# Fitting a minibinder to a DinB superfamily protein from Niabella

The site on this target, a DinB superfamily protein from Niabella, posed a mixed chemical problem. Aromatic side chains on a helix lay beside a proline-rich loop and an acidic stretch, so a binder had to cover nonpolar rings while accommodating charges and exposed backbone groups. All structures and binding outcomes described here were computed, not measured.

Target sequence: MKRTELIAQHLIEVHEGNNWTSVAIADTISDIGWSEAFAPVPFSPNTIALLLGHIAYWNRIVAERGRGITPVIAGHNGFEVPEAGTGSWEKLKEVLFRSARELAEVIRQFDEAKLEMPVLPEHSSAYKNFQGQVEHAHYHLGQIVMIKKYLRSAG

Starting binder, 69 residues: MVLKELKGSNGSTVTVIEEDGEIYFKITNPEGRHYVLRANSKNKYELLKQYSDMSPKEIQELLSFVRSQ

Predicted complex (target, then binder):
Amino acid sequence: MKRTELIAQHLIEVHEGNNWTSVAIADTISDIGWSEAFAPVPFSPNTIALLLGHIAYWNRIVAERGRGITPVIAGHNGFEVPEAGTGSWEKLKEVLFRSARELAEVIRQFDEAKLEMPVLPEHSSAYKNFQGQVEHAHYHLGQIVMIKKYLRSAG
Amino acid sequence: MVLKELKGSNGSTVTVIEEDGEIYFKITNPEGRHYVLRANSKNKYELLKQYSDMSPKEIQELLSFVRSQ
């Protein structure tokens, strides 16, 4: 199996399930309502909704880099979500999973011979960018799990 | 359904809404971040103060409105 396929599979699995940790974004948020997604916690300025927006943003940034495009990194760093509501929460989830599938497809089509080369001039390798986003999604998933546990115990 | 909107002097907004038989405070803080609280939250005054940064008078107006519902 190509390294590009293995990385793309890892990216889908942190989002959709069947990864080694047995924890994925889809299952974690499947029973989270819109009000929980936007609920504040005392130990972070970020809500579950903000963390999902941030992951989706970086899925898109890394996809653009894989296409050879230099994206402008916004000052909000992907921590920008629409006004709270059922509609915005459902849309945010849709955007997240679509961004992951689009990035996975970019990774699958990427020239494997270039994985160890810079993804763009003066950037780290394509491998580090692609696998790094898998790591990044797991990192923030851990934060989402902790926020969810807090909200369920604090009631 | 929007029951009330209060625009704070600091640029924040709190909207009281009803959805599925529950009442919520929807907060947009001065930096544009969005937070939601159940209106029956145990620490609702402190949470409103922390996340909206509204004055005590503005917060009491919101709490009084909810109590009248």

In the starting model, the binder's fourth strand lay along the target, with V36 forming a backbone hydrogen bond to target F38. Binder I17, E19 and Y24 rested against target W34, while binder Y35, L37 and Y51 gathered around target P40. Each mutant was made from the best design so far.

## 1. K26F and Y35F

Swapped into the starting design, K26F and Y35F impaired predicted binding. Binder K26 had formed a salt bridge with target E83 and a hydrogen bond to the backbone of target A84, and binder Y35 had bonded to the backbone of target P45. A phenylalanine side chain can make none of these interactions, which may explain the loss, but the mutant could not be placed reliably on the target. The pair was dropped.

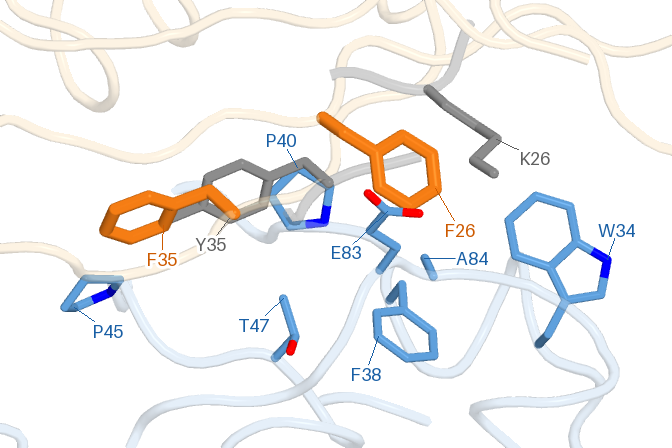
Y35F and K26F near target P40, P45, T47, E83 and A84, with old side chains in gray, new ones in orange and target residues in blue. Throughout, dashed lines are the polar contacts of just the one model drawn; the text counts only contacts that most of the models share.

## 2. Y24R and R33E

When the binder carried Y24R and R33E, its predicted affinity fell sharply. Binder Y24 had covered target W34 and S35, while R33 had hydrogen-bonded to target N46 and the P45 backbone and leaned on target L50. Glutamate cannot donate hydrogen bonds as arginine does, and R24 lacks an aromatic ring. Either could have mattered, since no dependable complex emerged to separate them. The starting design stayed.

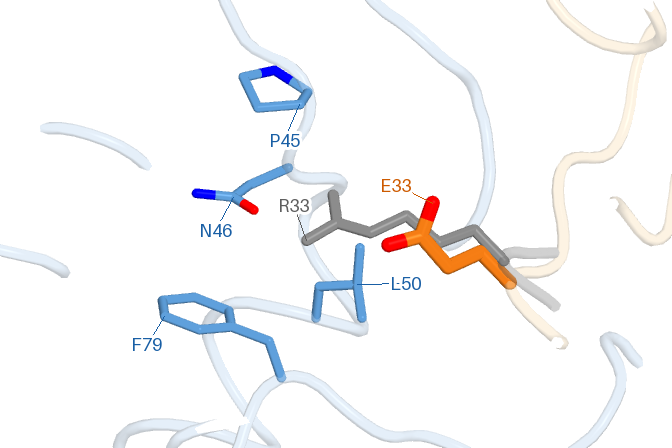
R33E, overlaid on the earlier design's pose, beside target P45, N46, L50 and F79.

## 3. S52T

The binder bearing S52T was predicted to engage the target far more tightly than the starting design. Neither residue at this helix position touched the target consistently. Elsewhere, binder L47 gained packing against target P40, V41 and P42, while E19 lost its hydrogen bond to target T86 and K26 its packing on target A84. Threonine's extra methyl group may have adjusted how the helix sat against the loop. S52T was carried forward.

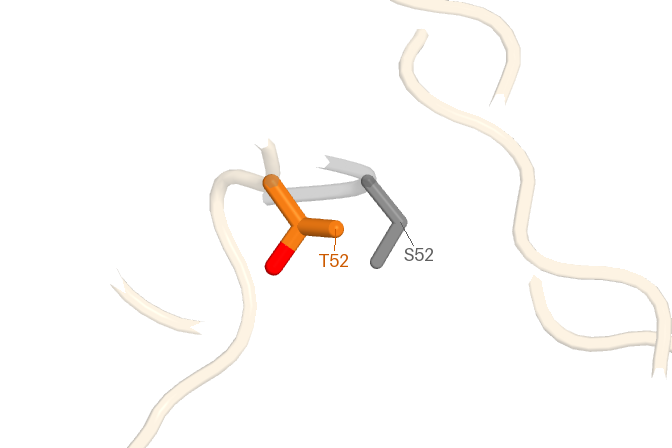
S52T, with no target residue near enough to be drawn.

## 4. K26T and H34Y

K26T and H34Y made for a much worse binder in the predictions. T26 touched target W34 but lacked the lysine's bonds to target E83 and A84. Y34 left target E83 for F38, V81 and A84, and bonded to the target G85 backbone. Meanwhile, binder L47 lost target V41 and P42, and binder Q50 lost its hydrogen bond to P42. The new strand contacts may have come at the helix's expense. Neither replacement was kept.

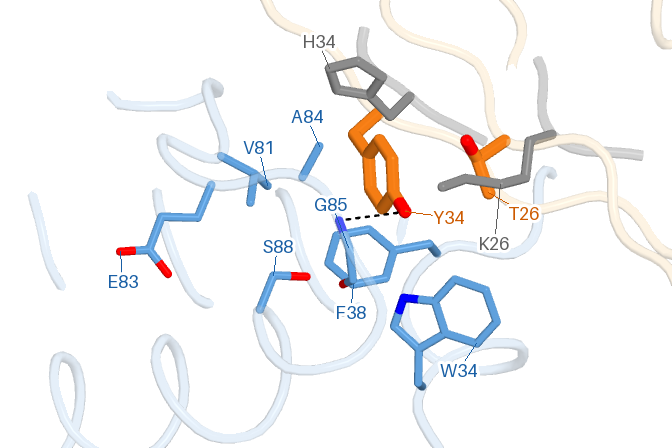
H34Y and K26T among target W34, F38, V81, E83, A84 and G85.

## 5. Y51Q

Relative to the best design so far, Y51Q was predicted to be strongly detrimental to binding. Binder Y51 had lain against target P40 and hydrogen-bonded to the backbone of target V41 and S44. Glutamine retained only the P40 contact. Because ring and hydrogen bonds disappeared together, this mutant alone could not show which mattered more. Tyrosine stayed.

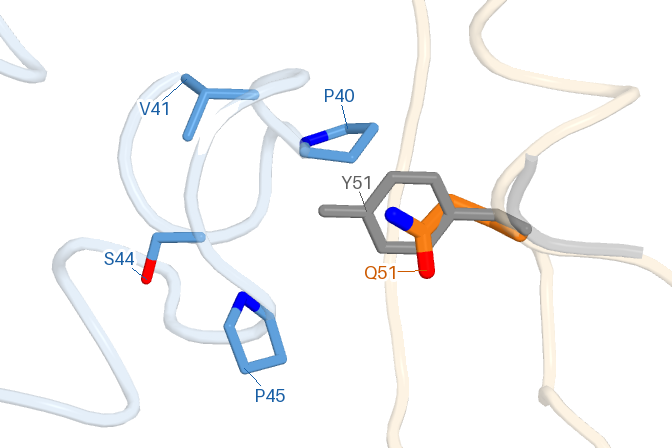
Y51Q beside target P40, V41, S44 and P45.

## 6. E46A

Introduced into the best design so far, E46A did not appreciably alter predicted binding. This helix position made no lasting contact with the target before or after, suggesting that its charge contributed little. The replacement was not adopted.

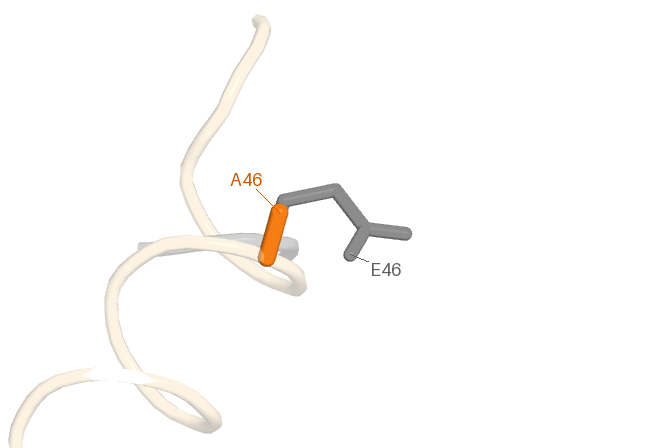
E46A, with no target residue within drawing range.

## 7. I17W and Y51E

With I17W and Y51E, the binder's computed affinity dropped steeply, and its position on the target became uncertain. Y51E exchanged the ring against target P40 for a carboxylate, a poor partner for proline or backbone carbonyls. I17W added bulk at a strand position that by then had no regular target contact. Their effects could not be separated, and both were discarded.

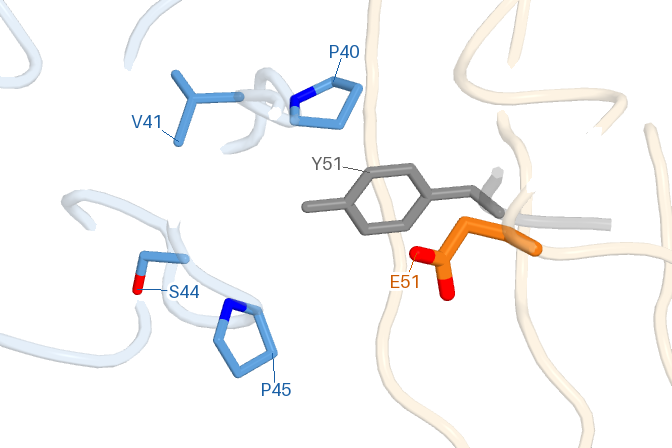
Y51E, superimposed on the earlier design's pose, near target P40, V41, S44 and P45.

## 8. E19G and Q50M

The mutant bearing E19G and Q50M was modelled as binding less tightly than the best design so far. Glycine gave up the contact of binder E19 with target W34 and may also have loosened the second strand. M50 still touched target P42 but lacked glutamine's hydrogen bond to its backbone. Either loss was a plausible cause, and the pair was set aside.

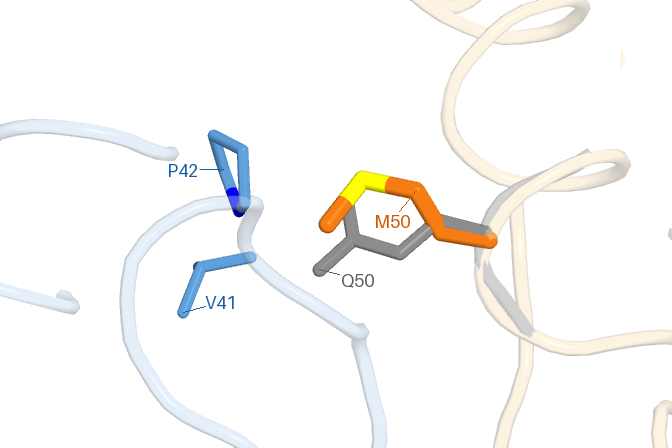
Q50M next to target V41 and P42.

## 9. K26R

Against the target, K26R made for a worse predicted binder. Arginine preserved the packing and salt bridge with target E83 but lost the hydrogen bond to the target A84 backbone, although binder V36 gained a contact with A84. Charge alone therefore seemed insufficient, and the slimmer lysine may simply have fitted better. K26 was retained.

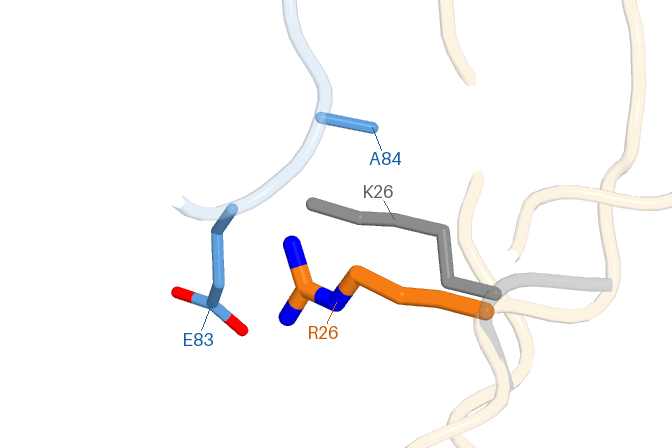
K26R beside target E83 and A84.

## 10. V36K and L37I

V36K with L37I was likely, by the calculations, to be very damaging to binding, and gave no trustworthy bound arrangement. Binder V36 had nestled against target W34 and F38 while pairing with the F38 backbone, and L37 had touched target P40. A charge between aromatic side chains could have disturbed that pairing, though isoleucine's different branching might also have contributed. Neither was kept.

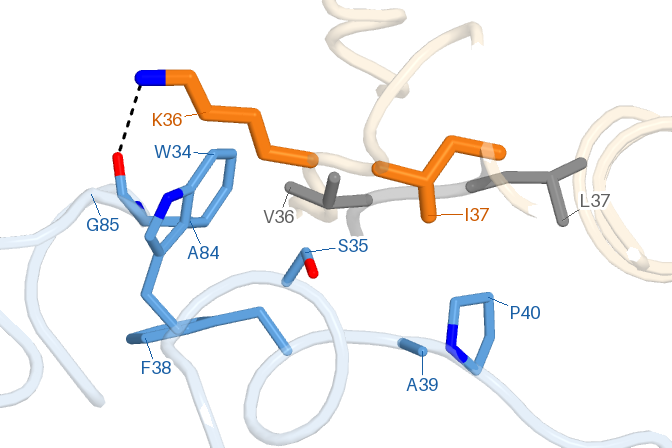
V36K and L37I near target W34, S35, F38, A39 and P40.

## 11. K42I and Y51F

Placed in the best design so far, K42I and Y51F left predicted binding about the same. Binder loop position 42 only grazed the target's C-terminal end in either form. F51 lost tyrosine's hydrogen bonds but packed against both target P40 and V41. Set beside Y51Q, this suggested that the ring mattered more than the hydroxyl. The pair was not carried forward.

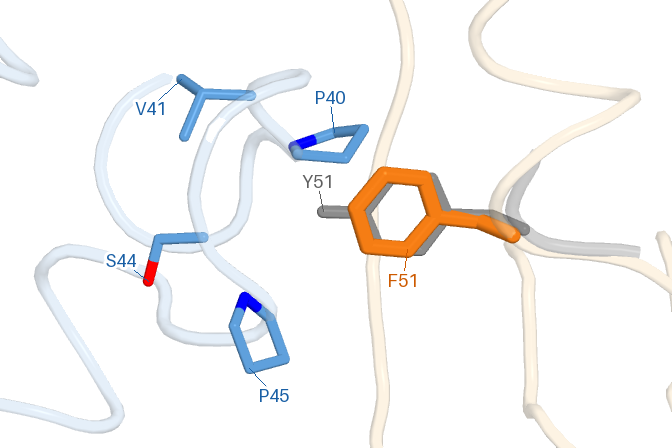
Y51F alongside target P40, V41, S44 and P45.

## 12. E19R and K42P

When the binder carried E19R and K42P, its expected affinity held steady. R19 stayed against target W34 and added a hydrogen bond to target T86, and binder P42 settled onto target A154, while binder K26 lost its packing on target E83. These changes were either minor or offset one another, and the best design so far was unchanged.

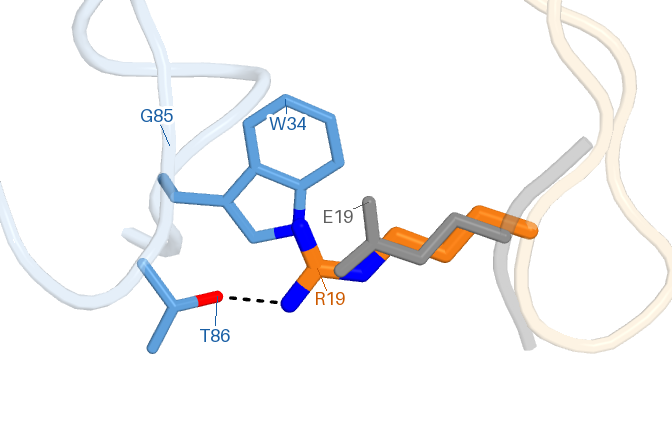
E19R near target W34, G85 and T86.

## 13. Y45F and Y51F

The binder bearing Y45F and Y51F was predicted to hold the target more tightly than the best design so far. F51 again traded hydrogen bonds for nonpolar contact with target P40 and V41, and binder position 45 had no stable target contact with either ring. Since Y51F had been neutral alongside K42I, Y45F may have helped indirectly, but no mutant tested it alone. Both were carried forward with S52T.

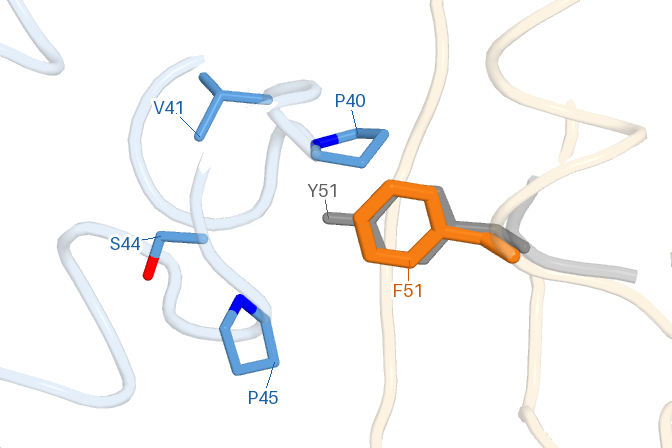
Y51F shown with target P40, V41, S44 and P45.

## 14. L6I and T28V

L6I and T28V made for an essentially unchanged binder in the predictions. These positions, on the first and third strands, had no persistent target contact before or after, and the sheet apparently tolerated both branched side chains. They were not adopted.

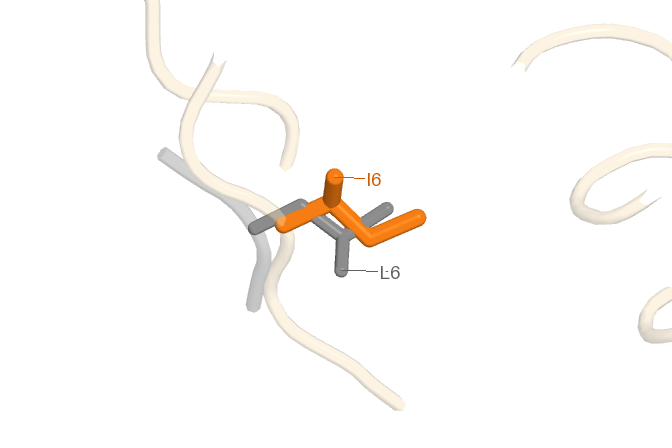
L6I, with no target residue close enough to appear.

## 15. L47P and F51W

Compared with the best design so far, L47P with F51W was predicted to be highly detrimental to binding. Binder L47 had spanned target P40, V41 and P42, with F51 sharing the first two. Proline can disrupt a helix, and tryptophan may have been too large, but without a well-defined complex both explanations remained inferences. The pair was rejected.

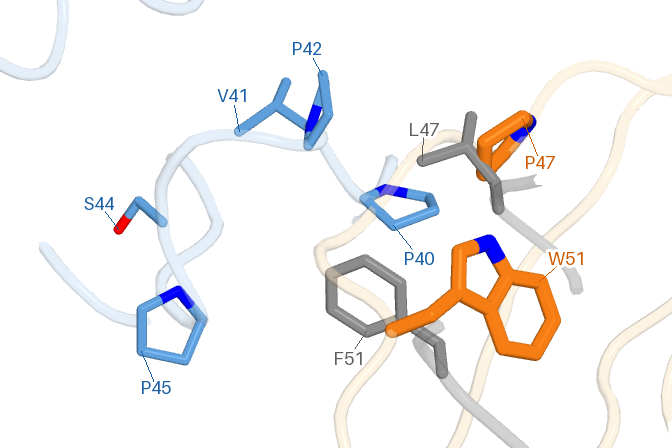
F51W and L47P, laid over the earlier design's pose, near target P40, V41, P42, S44 and P45.

## 16. E19L and V36I

Swapped into the best design so far, E19L and V36I severely impaired modelled binding and left the docking uncertain. Both original residues had touched target W34, and V36 had also met target S35 and F38. One extra carbon might have crowded the backbone pairing at position 36, although an effect of E19L could not be excluded. Both were dropped.

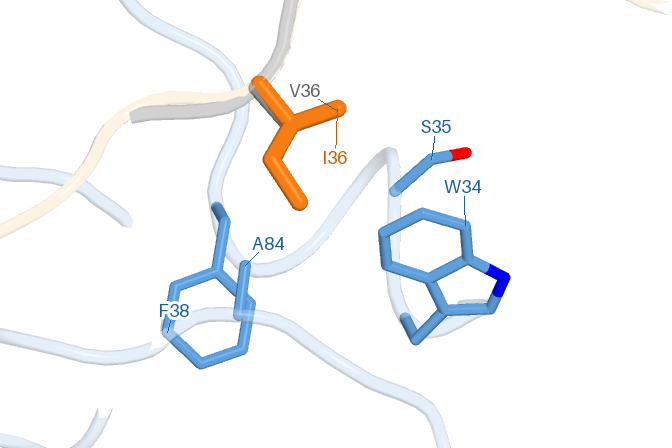
V36I, overlaid on the earlier design's pose, among target W34, S35, F38 and A84.

## 17. I17V and P30I

With I17V and P30I, the binder's predicted affinity rose. I17 had only brushed target W34, V17 made no consistent contact, and binder loop position 30 made none in either form. Binder K26 gained packing on target W34, perhaps using room left by the smaller valine, but the contacts did not establish which replacement helped. Both were carried forward.

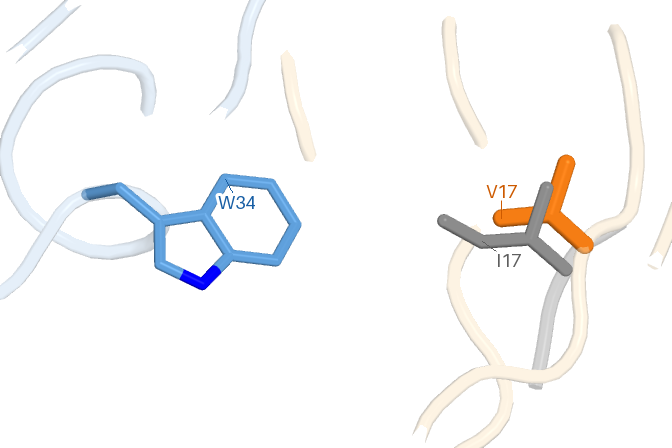
I17V near target W34.

## 18. K44R

The binder bearing K44R was predicted to engage the target about as tightly as the best design so far. The replacement conserved the charge at a helix position where neither side chain had sustained contact with the target. It was not kept.

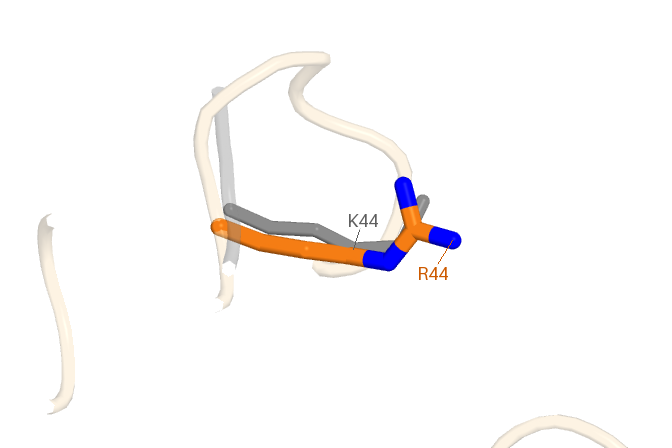
K44R, with no target residue near enough to show.

## The final design

The best design overall combined I17V, P30I, Y45F, Y51F and S52T. It was predicted to bind far better than the starting design, with a confidently modelled interface.

Final sequence: MVLKELKGSNGSTVTVVEEDGEIYFKITNIEGRHYVLRANSKNKFELLKQFTDMSPKEIQELLSFVRSQ

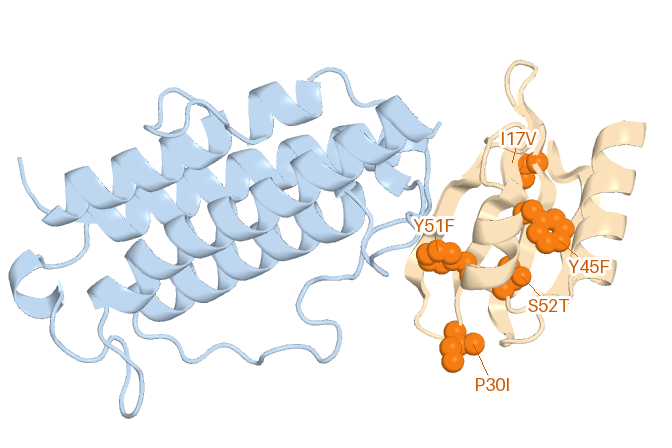
The whole final complex, with the target in pale blue, the binder in pale orange and side chains that differ from the start as orange spheres.

## What this target wants from a binder

The predictions favored a binder strand paired with the backbone of target F38, carrying a compact valine at position 36 against target W34, S35 and F38. Along that strand, binder R33 and Y35 supplied hydrogen bonds to the target P45 backbone, H34 met target E83 and L37 met target P40. Binder E19, Y24 and K26 covered target W34. Lysine was favored over arginine at 26, although its salt bridge was absent from the final model.

Over target P40 to P42, the predictions favored a largely nonpolar helix face, with leucine at binder position 47, a hydrogen-bonding glutamine at 50 and a six-membered aromatic ring at 51, whose hydroxyl appeared dispensable. Threonine at 52 gave a large predicted gain without steady target contact of its own.

The clearest things to avoid were glutamine at 51 and arginine at 26, each tested alone. Paired replacements also argued, less directly, against larger side chains at 36, acids at 33 or 51, proline at 47 and tryptophan at 51.